# Side-chain replacements in a nanobody directed at a MoaD/ThiS family protein

The binder covered a largely acidic surface of a MoaD/ThiS family protein from Halobacteria, comprising one face of a helix, a neighbouring strand and the surrounding loops.

Target sequence: MVGHQTQNHFGRTATSRRGRRLQTMEVHFDFFGPMRDAVGRKRVTRTFDGTTTVDAALESLCVAFDGLTDHLRDDDGGWTRQVTVTVDGTNVRQLDGYGTTLSDGDVVRLAPPVVGG

Starting nanobody (VHH) sequence: EVQLVESGGGLVQPGGSLRLSCAASGFTFSNNFMAWYRQAPGKGRELVAGIINNRQPFYADSVKGRFTISRDNAKNTLYLQMNSLRPEDTAVYYCAARPLSTGYGESSPYYWGQGTLVTVSS

Predicted structure:
Amino acid sequence: MVGHQTQNHFGRTATSRRGRRLQTMEVHFDFFGPMRDAVGRKRVTRTFDGTTTVDAALESLCVAFDGLTDHLRDDDGGWTRQVTVTVDGTNVRQLDGYGTTLSDGDVVRLAPPVVGG
Amino acid sequence: EVQLVESGGGLVQPGGSLRLSCAASGFTFSNNFMAWYRQAPGKGRELVAGIINNRQPFYADSVKGRFTISRDNAKNTLYLQMNSLRPEDTAVYYCAARPLSTGYGESSPYYWGQGTLVTVSS
């Protein structure tokens, strides 16, 4: 009748009443082109406490790596349209844009536009 | 109309503390990035600390362990507690806010306060 997620009352157990929020999540950021040069490596992994979005995660990156600001932002402080942002291979424009929710283990790729010259 | 008004700056000796406040009005307080930036003379504006909504603060390496960002939603106010101040913390401190996207929209711009001067000197 009851589930086996640590019961007792109320759910209470040898562990806890309130389910543990083992809610740290890791997001992997892959950088290409000038952004890779600014960061100094291809991949950075960031840990977040609970749910986050692409928008919030990019803010966190710019705090950690000041050199990204000139590559990721327009003059008004918003995100430039010239950088392609994908989550697990899908462009965020096909998802919820910068409001796209991230999950544990997601790979966010930041790539410059394809330039023919 | 978005308004951000900073207060709490002043002159303080090295090792001292100040608490900056930023009163915010004119936007929805529930889904935004708020931050403190600073600009020292002759330098560019740099991010000092930020907080996404009310949950996850983050800090520039130069201030970690000394500064604490926080928000009071009932008062629509952002705070920066600055402890163990050093002469290199001297700058104009700006409150900034950027509404976060909740859907398919483009990213929002930053909105800025007028700044409050902090001078750390003997």
């Amino acid at each position: 009748m009851v589930g086996h997620q640590t019961q007792n009352h109320f759910g209470r157990t040898a562990t806890s009443r309130r389910g543990r929020r083992l809610q740290t999540m890791e997001v992997h950021f892959d950088f290409f082109g000038p952004m890779r040069d600014a960061v100094g490596r291809k991949r950075v992994t960031r840990t977040f406490d609970g749910t986050t979005t692409v928008d919030a995660a990019l803010e966190s990156l710019c705090v950690a790596f000041d050199g990204l600001t000139d590559h990721l932002r327009d003059d008004d402080g918003g995100w430039t349209r010239q950088v392609t942002v994908t989550v697990d291979g899908t462009n965020v424009r096909q998802l919820d844009g910068y409001g796209t929710t991230l999950s544990d283990g997601d790979v966010v790729r930041l790539a410059p536009p394809v330039v023919g010259g | 109309e978005v308004q951000l008004v900073e207060s709490g700056g002043g002159l303080v000796q090295p090792g001292g503390s100040l608490r900056l406040s930023c009163a915010a009005s004119g936007f929805t307080f529930s889904n935004n990035f708020m931050a403190w930036y600073r600009q020292a003379p002759g330098k560019g504006r740099e991010l000092v600390a930020g907080i996404i909504n009310n949950r996850q603060p983050f800090y520039a390496d130069s201030v970690k362990g000394r500064f604490t960002i926080s928000r009071d939603n009932a008062k629509n106010t952002l705070y920066l507690q600055m402890n163990s101040l050093r002469p290199e913390d001297t700058a104009v401190y700006y409150c900034a806010a950027r509404p976060l996207s909740t859907g398919y929209g483009e990213s929002s711009p930053y909105y800025w306060g007028q700044g409050t001067l902090v001078t750390v000197s003997s």

All structures were predicted, and each outcome rested on a computed interface score that no experiment confirmed. Numbering ran sequentially along each chain rather than by an antibody scheme. Each trial made replacements in the best binder so far, termed the template, and only a superior variant was carried forward.

(1) Phe58Trp in CDR2 was combined with Leu100Tyr in CDR3. Phe58 had rested on Glu59, Ser60 and Val63 of the target helix, and Leu100 on target Asp55. The variant was far inferior by the score and had no reliably predicted binding mode. Either larger side chain may have crowded the helix.

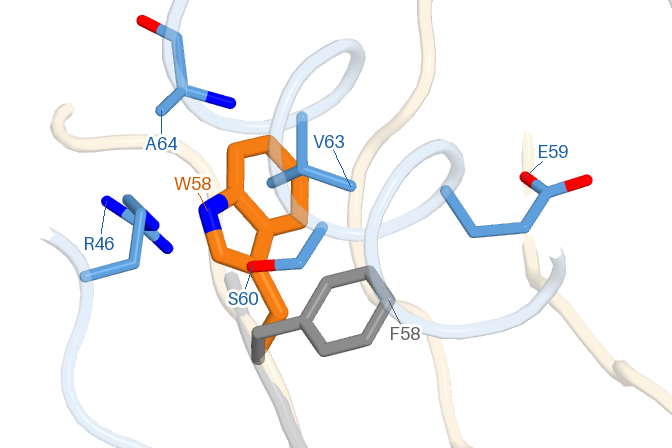
Phe58Trp is overlaid on the template's pose, with the old side chain gray, the new one orange and target residues, including Glu59, Ser60 and Val63, blue. Dashes in these pictures mark polar contacts in a single prediction; the text counts only contacts that most of the models share.

(2) Arg98His replaced a CDR3 arginine that formed salt bridges with target Asp55 and Glu59, lay against target Trp79 and approached the like charge of target Arg73. By the score, the result was markedly inferior. The binder could not be placed with confidence, probably because the shorter, mostly neutral histidine could not pair with both carboxylates.

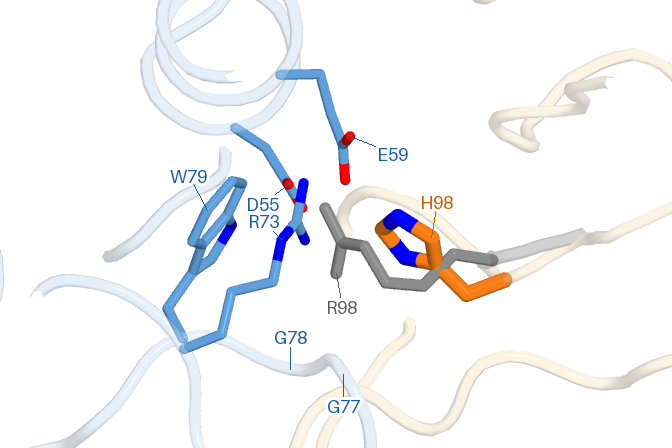
Arg98His is overlaid on the template's pose beside target Asp55, Glu59, Arg73 and Trp79.

(3) Phe33Arg removed a CDR1 ring that lay against target Glu59. This variant was far inferior, and no dependable complex emerged. Although arginine could in principle pair with glutamate, the site may have needed flat, uncharged packing, with binder Arg98 already supplying the countercharge.

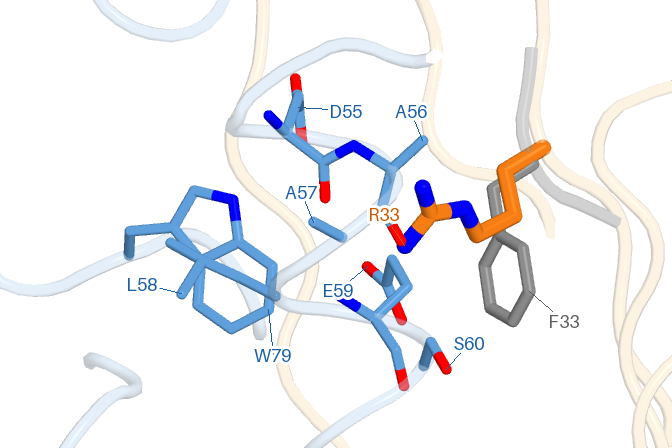
Phe33Arg is overlaid on the template's pose near target Asp55, Ala56 and Glu59.

(4) Leu100Pro altered the CDR3 residue touching target Asp55. The score ranked it well below the template, and the binding mode was uncertain. Proline shortens the side chain and restricts the backbone, and either effect could have unseated the loop.

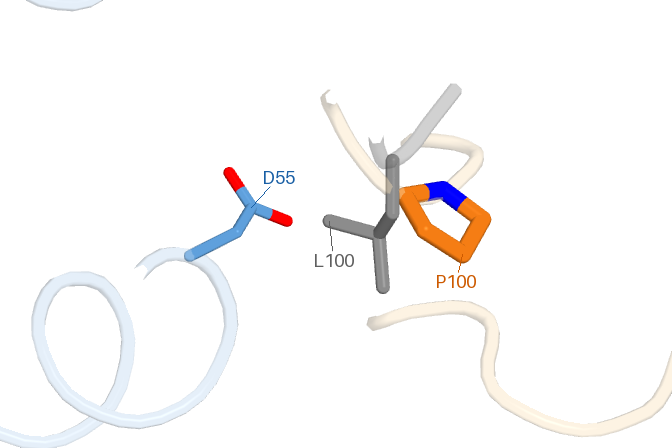
Leu100Pro is shown with target Asp55.

(5) Leu100Tyr was next made alone, at the same contact with target Asp55. It was greatly inferior by the score, with no trustworthy placement. This replacement could thus account for the loss in trial 1, leaving the effect of Phe58Trp unknown. Taken with the proline result, it suggested a preference for leucine's moderate size and aliphatic shape.

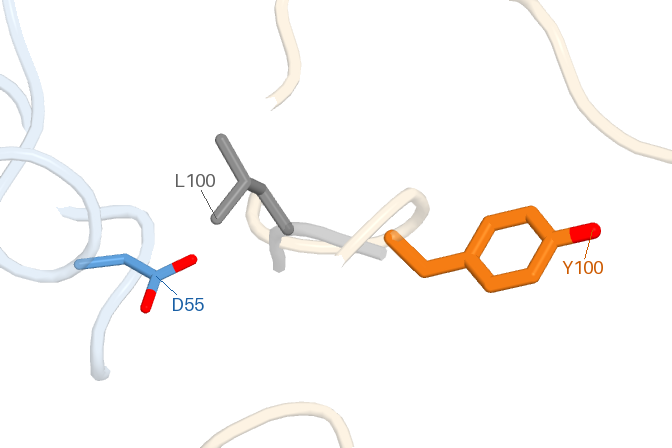
Leu100Tyr is shown with target Asp55.

(6) Phe33Tyr, Gly103Asp and Tyr104Asn were introduced together. On the target, Phe33 had contacted Glu59, Gly103 had grazed Asp96, Tyr98 and Gly99, and Tyr104 had leaned on Asp96. The combination was far inferior and gave no convincing complex. An added carboxylate near target Asp96 may have been repelled, but the three effects could not be separated.

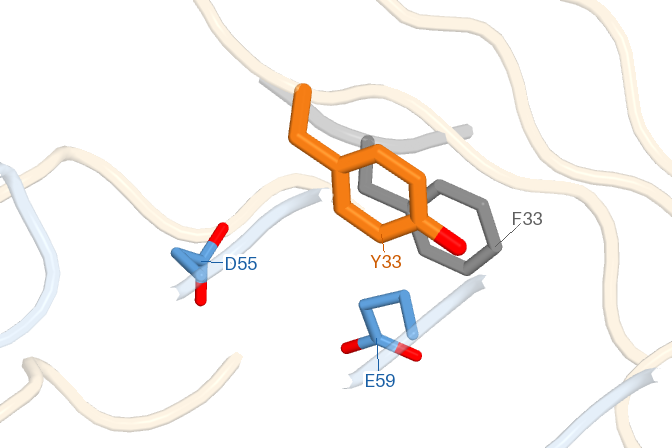
Phe33Tyr is shown beside target Asp55 and Glu59.

(7) Phe58Asn, Leu100Asn and Gly103Tyr changed two hydrophobic contacts with the target helix and the glycine skimming the target loop around Asp96. The score fell far short of the template's, and the binder's position was unresolved. Lost nonpolar packing and added bulk in CDR3 were both plausible causes.

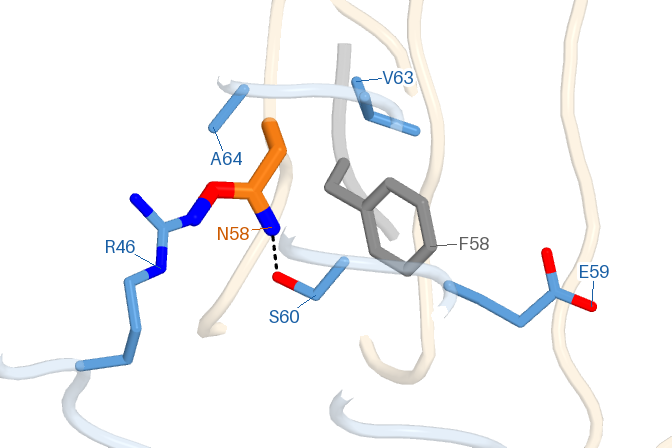
Phe58Asn is shown with target Arg46, Glu59, Ser60 and Val63.

(8) Pro57Ala was paired with Tyr104Gly. Pro57 in CDR2 had made no persistent target contact, whereas Tyr104 had rested against target Asp96. The variant was superior by the score and became the template. Ala57 likewise lacked a steady contact, but Gly104 formed a main-chain hydrogen bond with the backbone of target Asp96. Glycine's flexibility may have allowed that approach, although a contribution from Ala57 could not be excluded.

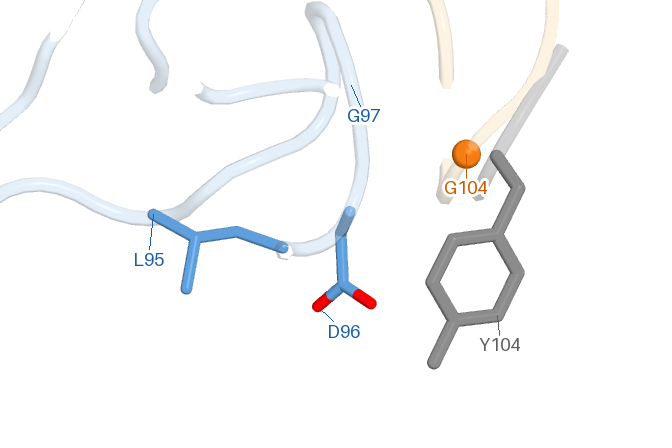
Tyr104Gly is shown beside target Leu95, Asp96 and Gly97.

(9) Ser101Ala removed the hydroxyl from a CDR3 residue that touched target Tyr98 and hydrogen-bonded through its backbone to target Asp55. The score was essentially unchanged, so the template was retained. Alanine kept both interactions, and binder Ser107 gained contact with target Gly78. The hydroxyl therefore appeared dispensable.

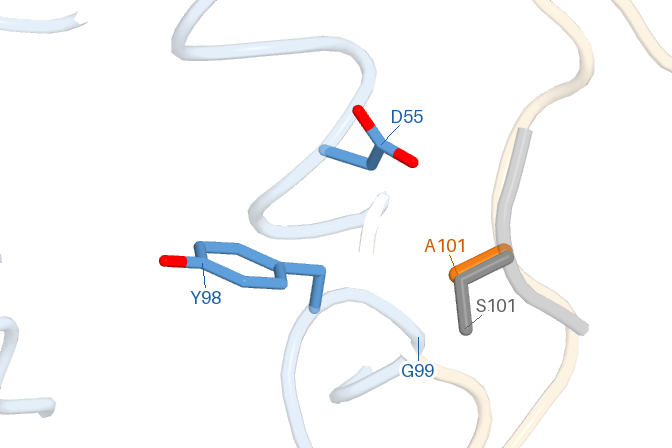
Ser101Ala is shown with target Asp55, Tyr98 and Gly99.

(10) Arg98Lys and Leu100Asp replaced the arginine bridging target Asp55 and Glu59 and the leucine now touching target Asp55 and Ala56. The pair proved far inferior, leaving no credible docking arrangement. Lysine kept the charge but lacked arginine's forked hydrogen-bonding group, and aspartate brought negative charge toward an acidic helix; either could have been responsible.

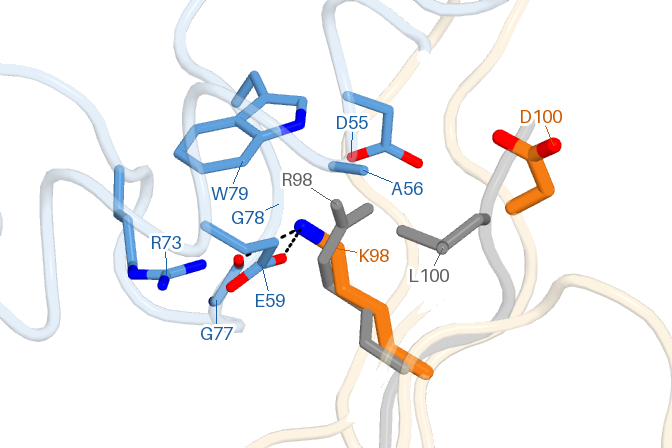
Arg98Lys and Leu100Asp are shown near target Asp55, Ala56, Glu59 and Trp79.

(11) Leu100Ser, Gly103His and Pro109His all lay in CDR3. On the target, Leu100 had covered Asp55 and Ala56, Gly103 had brushed Asp96 and Gly99, and Pro109 had abutted Asp76. This variant was much inferior by the score. Its placement was too uncertain for contacts to explain the loss, though altering a glycine and a proline might have reshaped the loop.

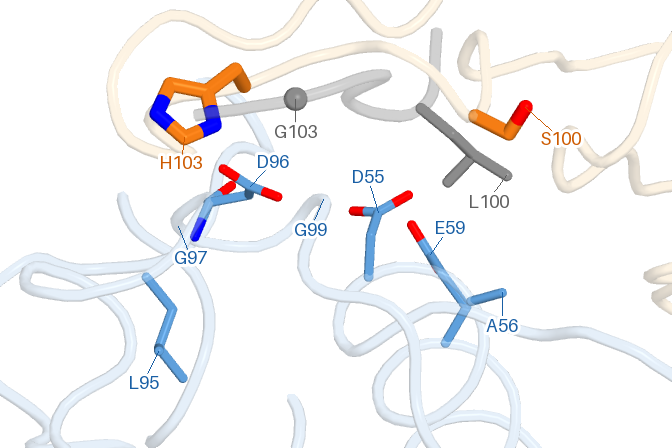
Leu100Ser and Gly103His are shown with target Asp55, Ala56, Asp96 and Gly99.

(12) Gln56His changed a CDR2 glutamine that hydrogen-bonded to the backbone of target Thr47 and Asp49 and lay against target Phe48 and Asp49. The replacement was inferior by the score. Histidine preserved the packing but lost both hydrogen bonds, while binder Arg55 gained one to the backbone of target Asp49. Glutamine's flexible amide probably matched the exposed main chain better than a ring did.

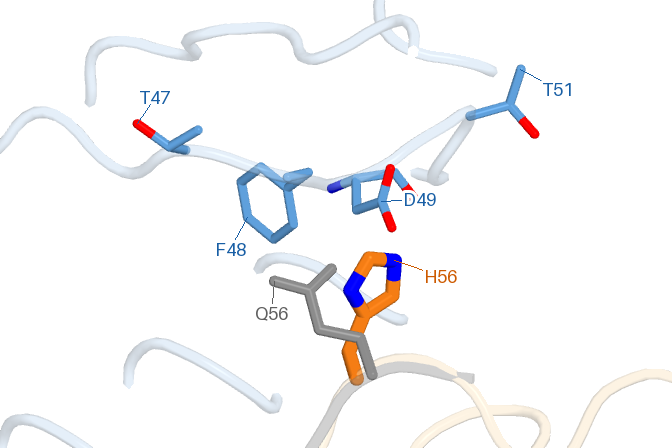
Gln56His is shown beside target Thr47, Phe48 and Asp49.

(13) Phe33His, Gln56Tyr and Arg98Phe altered, respectively, the ring on target Glu59, the amide bonded to target Thr47 and Asp49, and the charge paired with target Asp55 and Glu59. The result was far inferior. The binder adopted a different pose, with His33 hydrogen-bonded to target Glu59, Tyr56 against target Thr52 and Ala56, and Phe98 against target Val63. Losing the salt bridges and backbone bonds together may have released the original orientation.

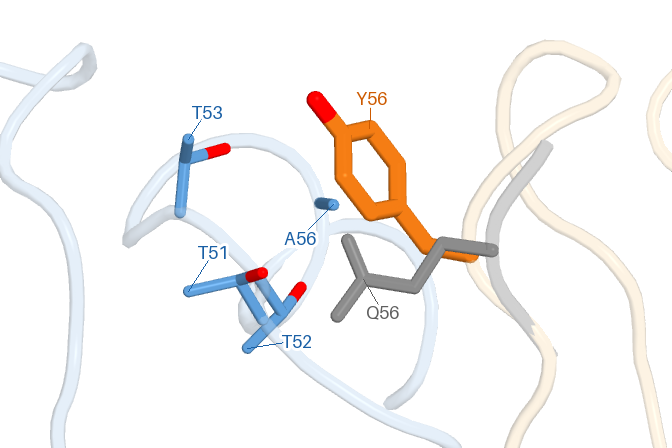
Gln56Tyr is shown near target Thr52 and Ala56, with the template overlaid on the variant's pose.

(14) Arg55Tyr, Tyr59Val and Leu100Gly were made at once. Binder Arg55 and Tyr59 had only glanced off target Asp49 and Val63, respectively, while Leu100 had sat on target Asp55 and Ala56. By the score the variant was greatly inferior, and no clear binding mode remained. Loss of leucine packing was a plausible cause, though it was not isolated.

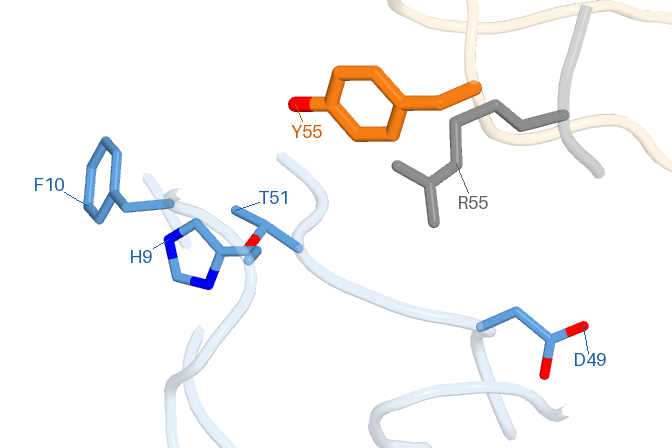
Arg55Tyr is shown with target His9, Phe10, Asp49 and Thr51.

(15) Tyr110Met replaced a CDR3 tyrosine that hydrogen-bonded to target Glu59 and Arg73, contacted target Arg73 and Gly77, and shared a backbone hydrogen bond with target Asp76. Methionine was superior by the score and entered the template. It retained the backbone bond and the Gly77 contact, and binder Phe33 now also reached target Val63. The flexible side chain may have let the binder settle against the helix, outweighing the lost hydrogen bonds.

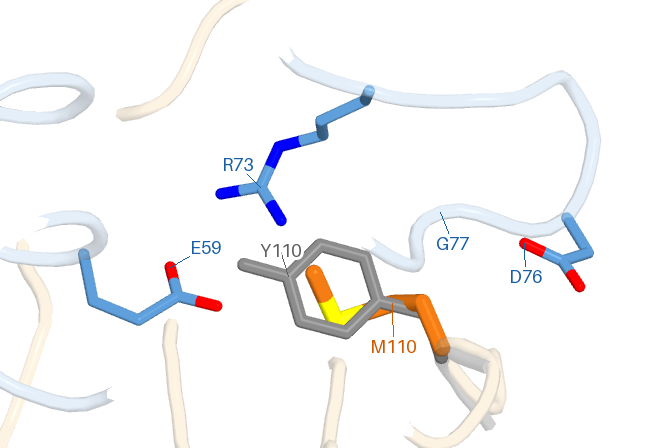
Tyr110Met is shown beside target Glu59, Arg73, Asp76 and Gly77.

(16) Leu100Pro, Gly104Asn and Ser107Phe were combined in CDR3. Leu100 had touched target Asp55, Gly104 had bonded to the backbone of target Asp96, and Ser107 had bonded to that of target Trp79 while nestling against target Trp79 and Tyr98. The variant was far inferior and could not be reliably positioned. Leu100Pro alone had been very costly in trial 4, so little could be inferred about the other replacements.

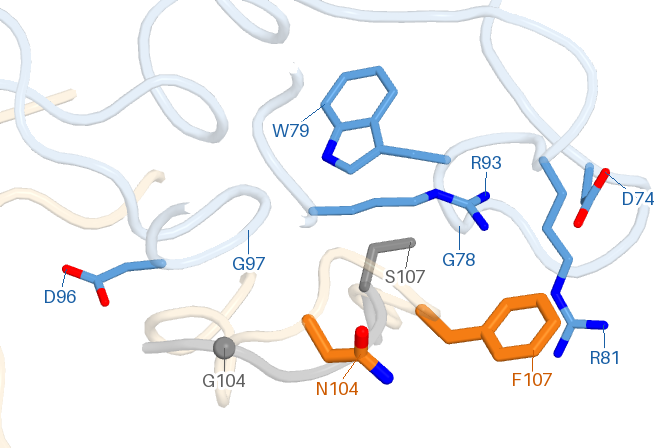
Ser107Phe and Gly104Asn are shown near target Trp79, Arg81 and Asp96.

(17) Phe33Arg was made on the current template, where the ring contacted both Glu59 and Val63 of the target. As in trial 3, it was markedly inferior by the score, with no well-defined complex. The repeat supported a preference for nonpolar packing here, despite the adjacent acid.

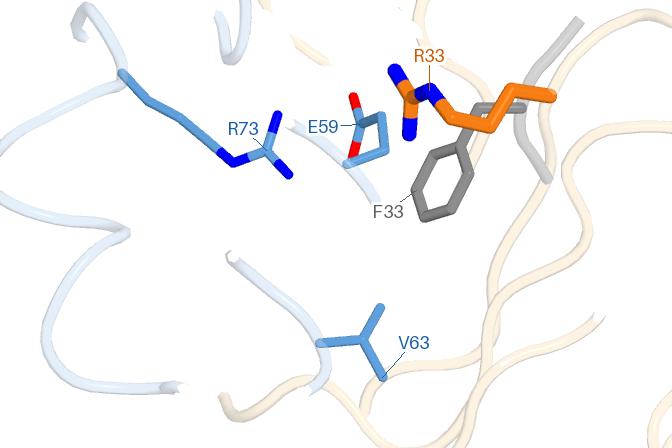
Phe33Arg is overlaid on the template's pose beside target Glu59, Val63 and Arg73.

(18) Arg55Gly, Pro99Arg and Ser101Ala were introduced together. Arg55 had hydrogen-bonded to the backbone of target Asp49 and Thr51, Pro99 had grazed target Asp55, and Ser101 had engaged target Asp55 and Tyr98. The variant was far superior by the score and became the template. Gly55 made no lasting contact, Arg99 only skimmed target Asp55, and Ala101 kept serine's interactions, so the contacts did not explain the gain. Because Ser101Ala had been neutral on an earlier template, altered loop conformation through binder position 55 or 99 was one possibility.

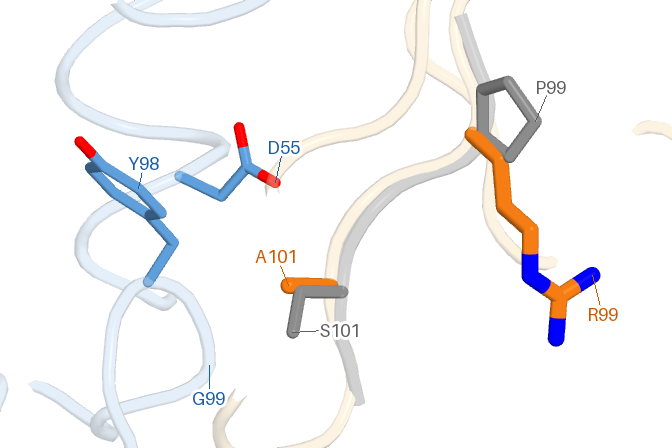
Ser101Ala and Pro99Arg are shown with target Asp55, Tyr98 and Gly99.

(19) Asn54Glu, Phe58Ile and Arg98Gln spanned CDR2 and CDR3. On the target, Asn54 had lightly touched Asp49, Gly50 and Thr51, Phe58 had lain among Arg46, Phe48, Ser60 and Val63, and Arg98 had bridged Asp55 and Glu59. The combination was far inferior, and its binding geometry was indeterminate. Removing the arginine's charge was a likely contributor, in line with trial 2, but the added acid and missing ring could also have mattered.

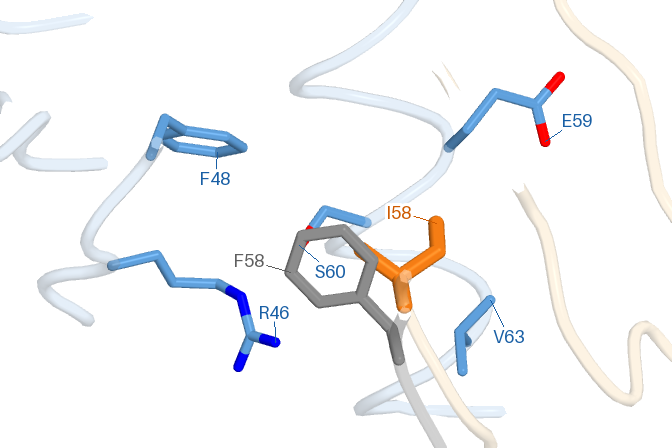
Phe58Ile is shown beside target Arg46, Phe48, Ser60 and Val63.

The best design came from trial 18 and carried Arg55Gly, Pro57Ala, Pro99Arg, Ser101Ala, Tyr104Gly and Tyr110Met. It was far superior to the starting nanobody by the score, and its interface was predicted with confidence.

Final sequence: EVQLVESGGGLVQPGGSLRLSCAASGFTFSNNFMAWYRQAPGKGRELVAGIINNGQAFYADSVKGRFTISRDNAKNTLYLQMNSLRPEDTAVYYCAARRLATGGGESSPMYWGQGTLVTVSS

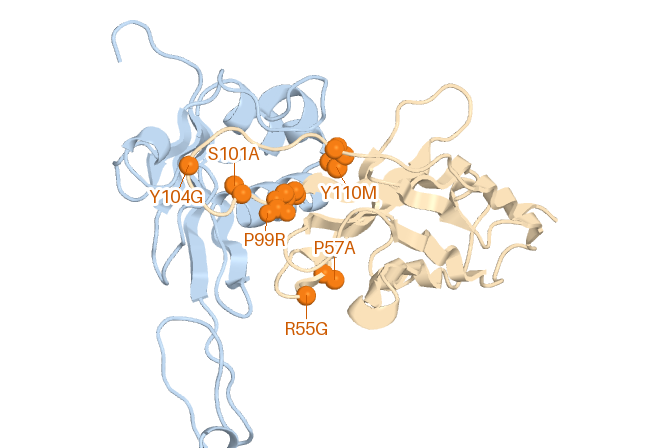
The whole final complex is shown with the target pale blue, the binder pale orange and side chains differing from the start as orange spheres.

The predictions favored a binder that met the target helix with one well-placed charge flanked by nonpolar side chains. Binder Arg98 paired with target Asp55 and Glu59, while Phe33 and Leu100 supplied aromatic and aliphatic packing; single replacements supported all three choices. Binder Phe58, Leu47 and Ile52 extended the hydrophobic cover, although the first was never changed alone and the others were untested.

Around the helix, the predictions favored hydrogen bonds to the target's main chain. These came from the binder's Gln56 amide, from Ser107, and from the backbones of Gly103, Gly104 and Met110. Methionine was preferred to tyrosine at binder position 110, and either serine or alanine served at 101. The binder replacements to avoid were histidine at 56 or 98, arginine at 33, and proline or tyrosine at 100. Added acids and larger residues at 103 also appeared unfavorable, but were seen only in combinations.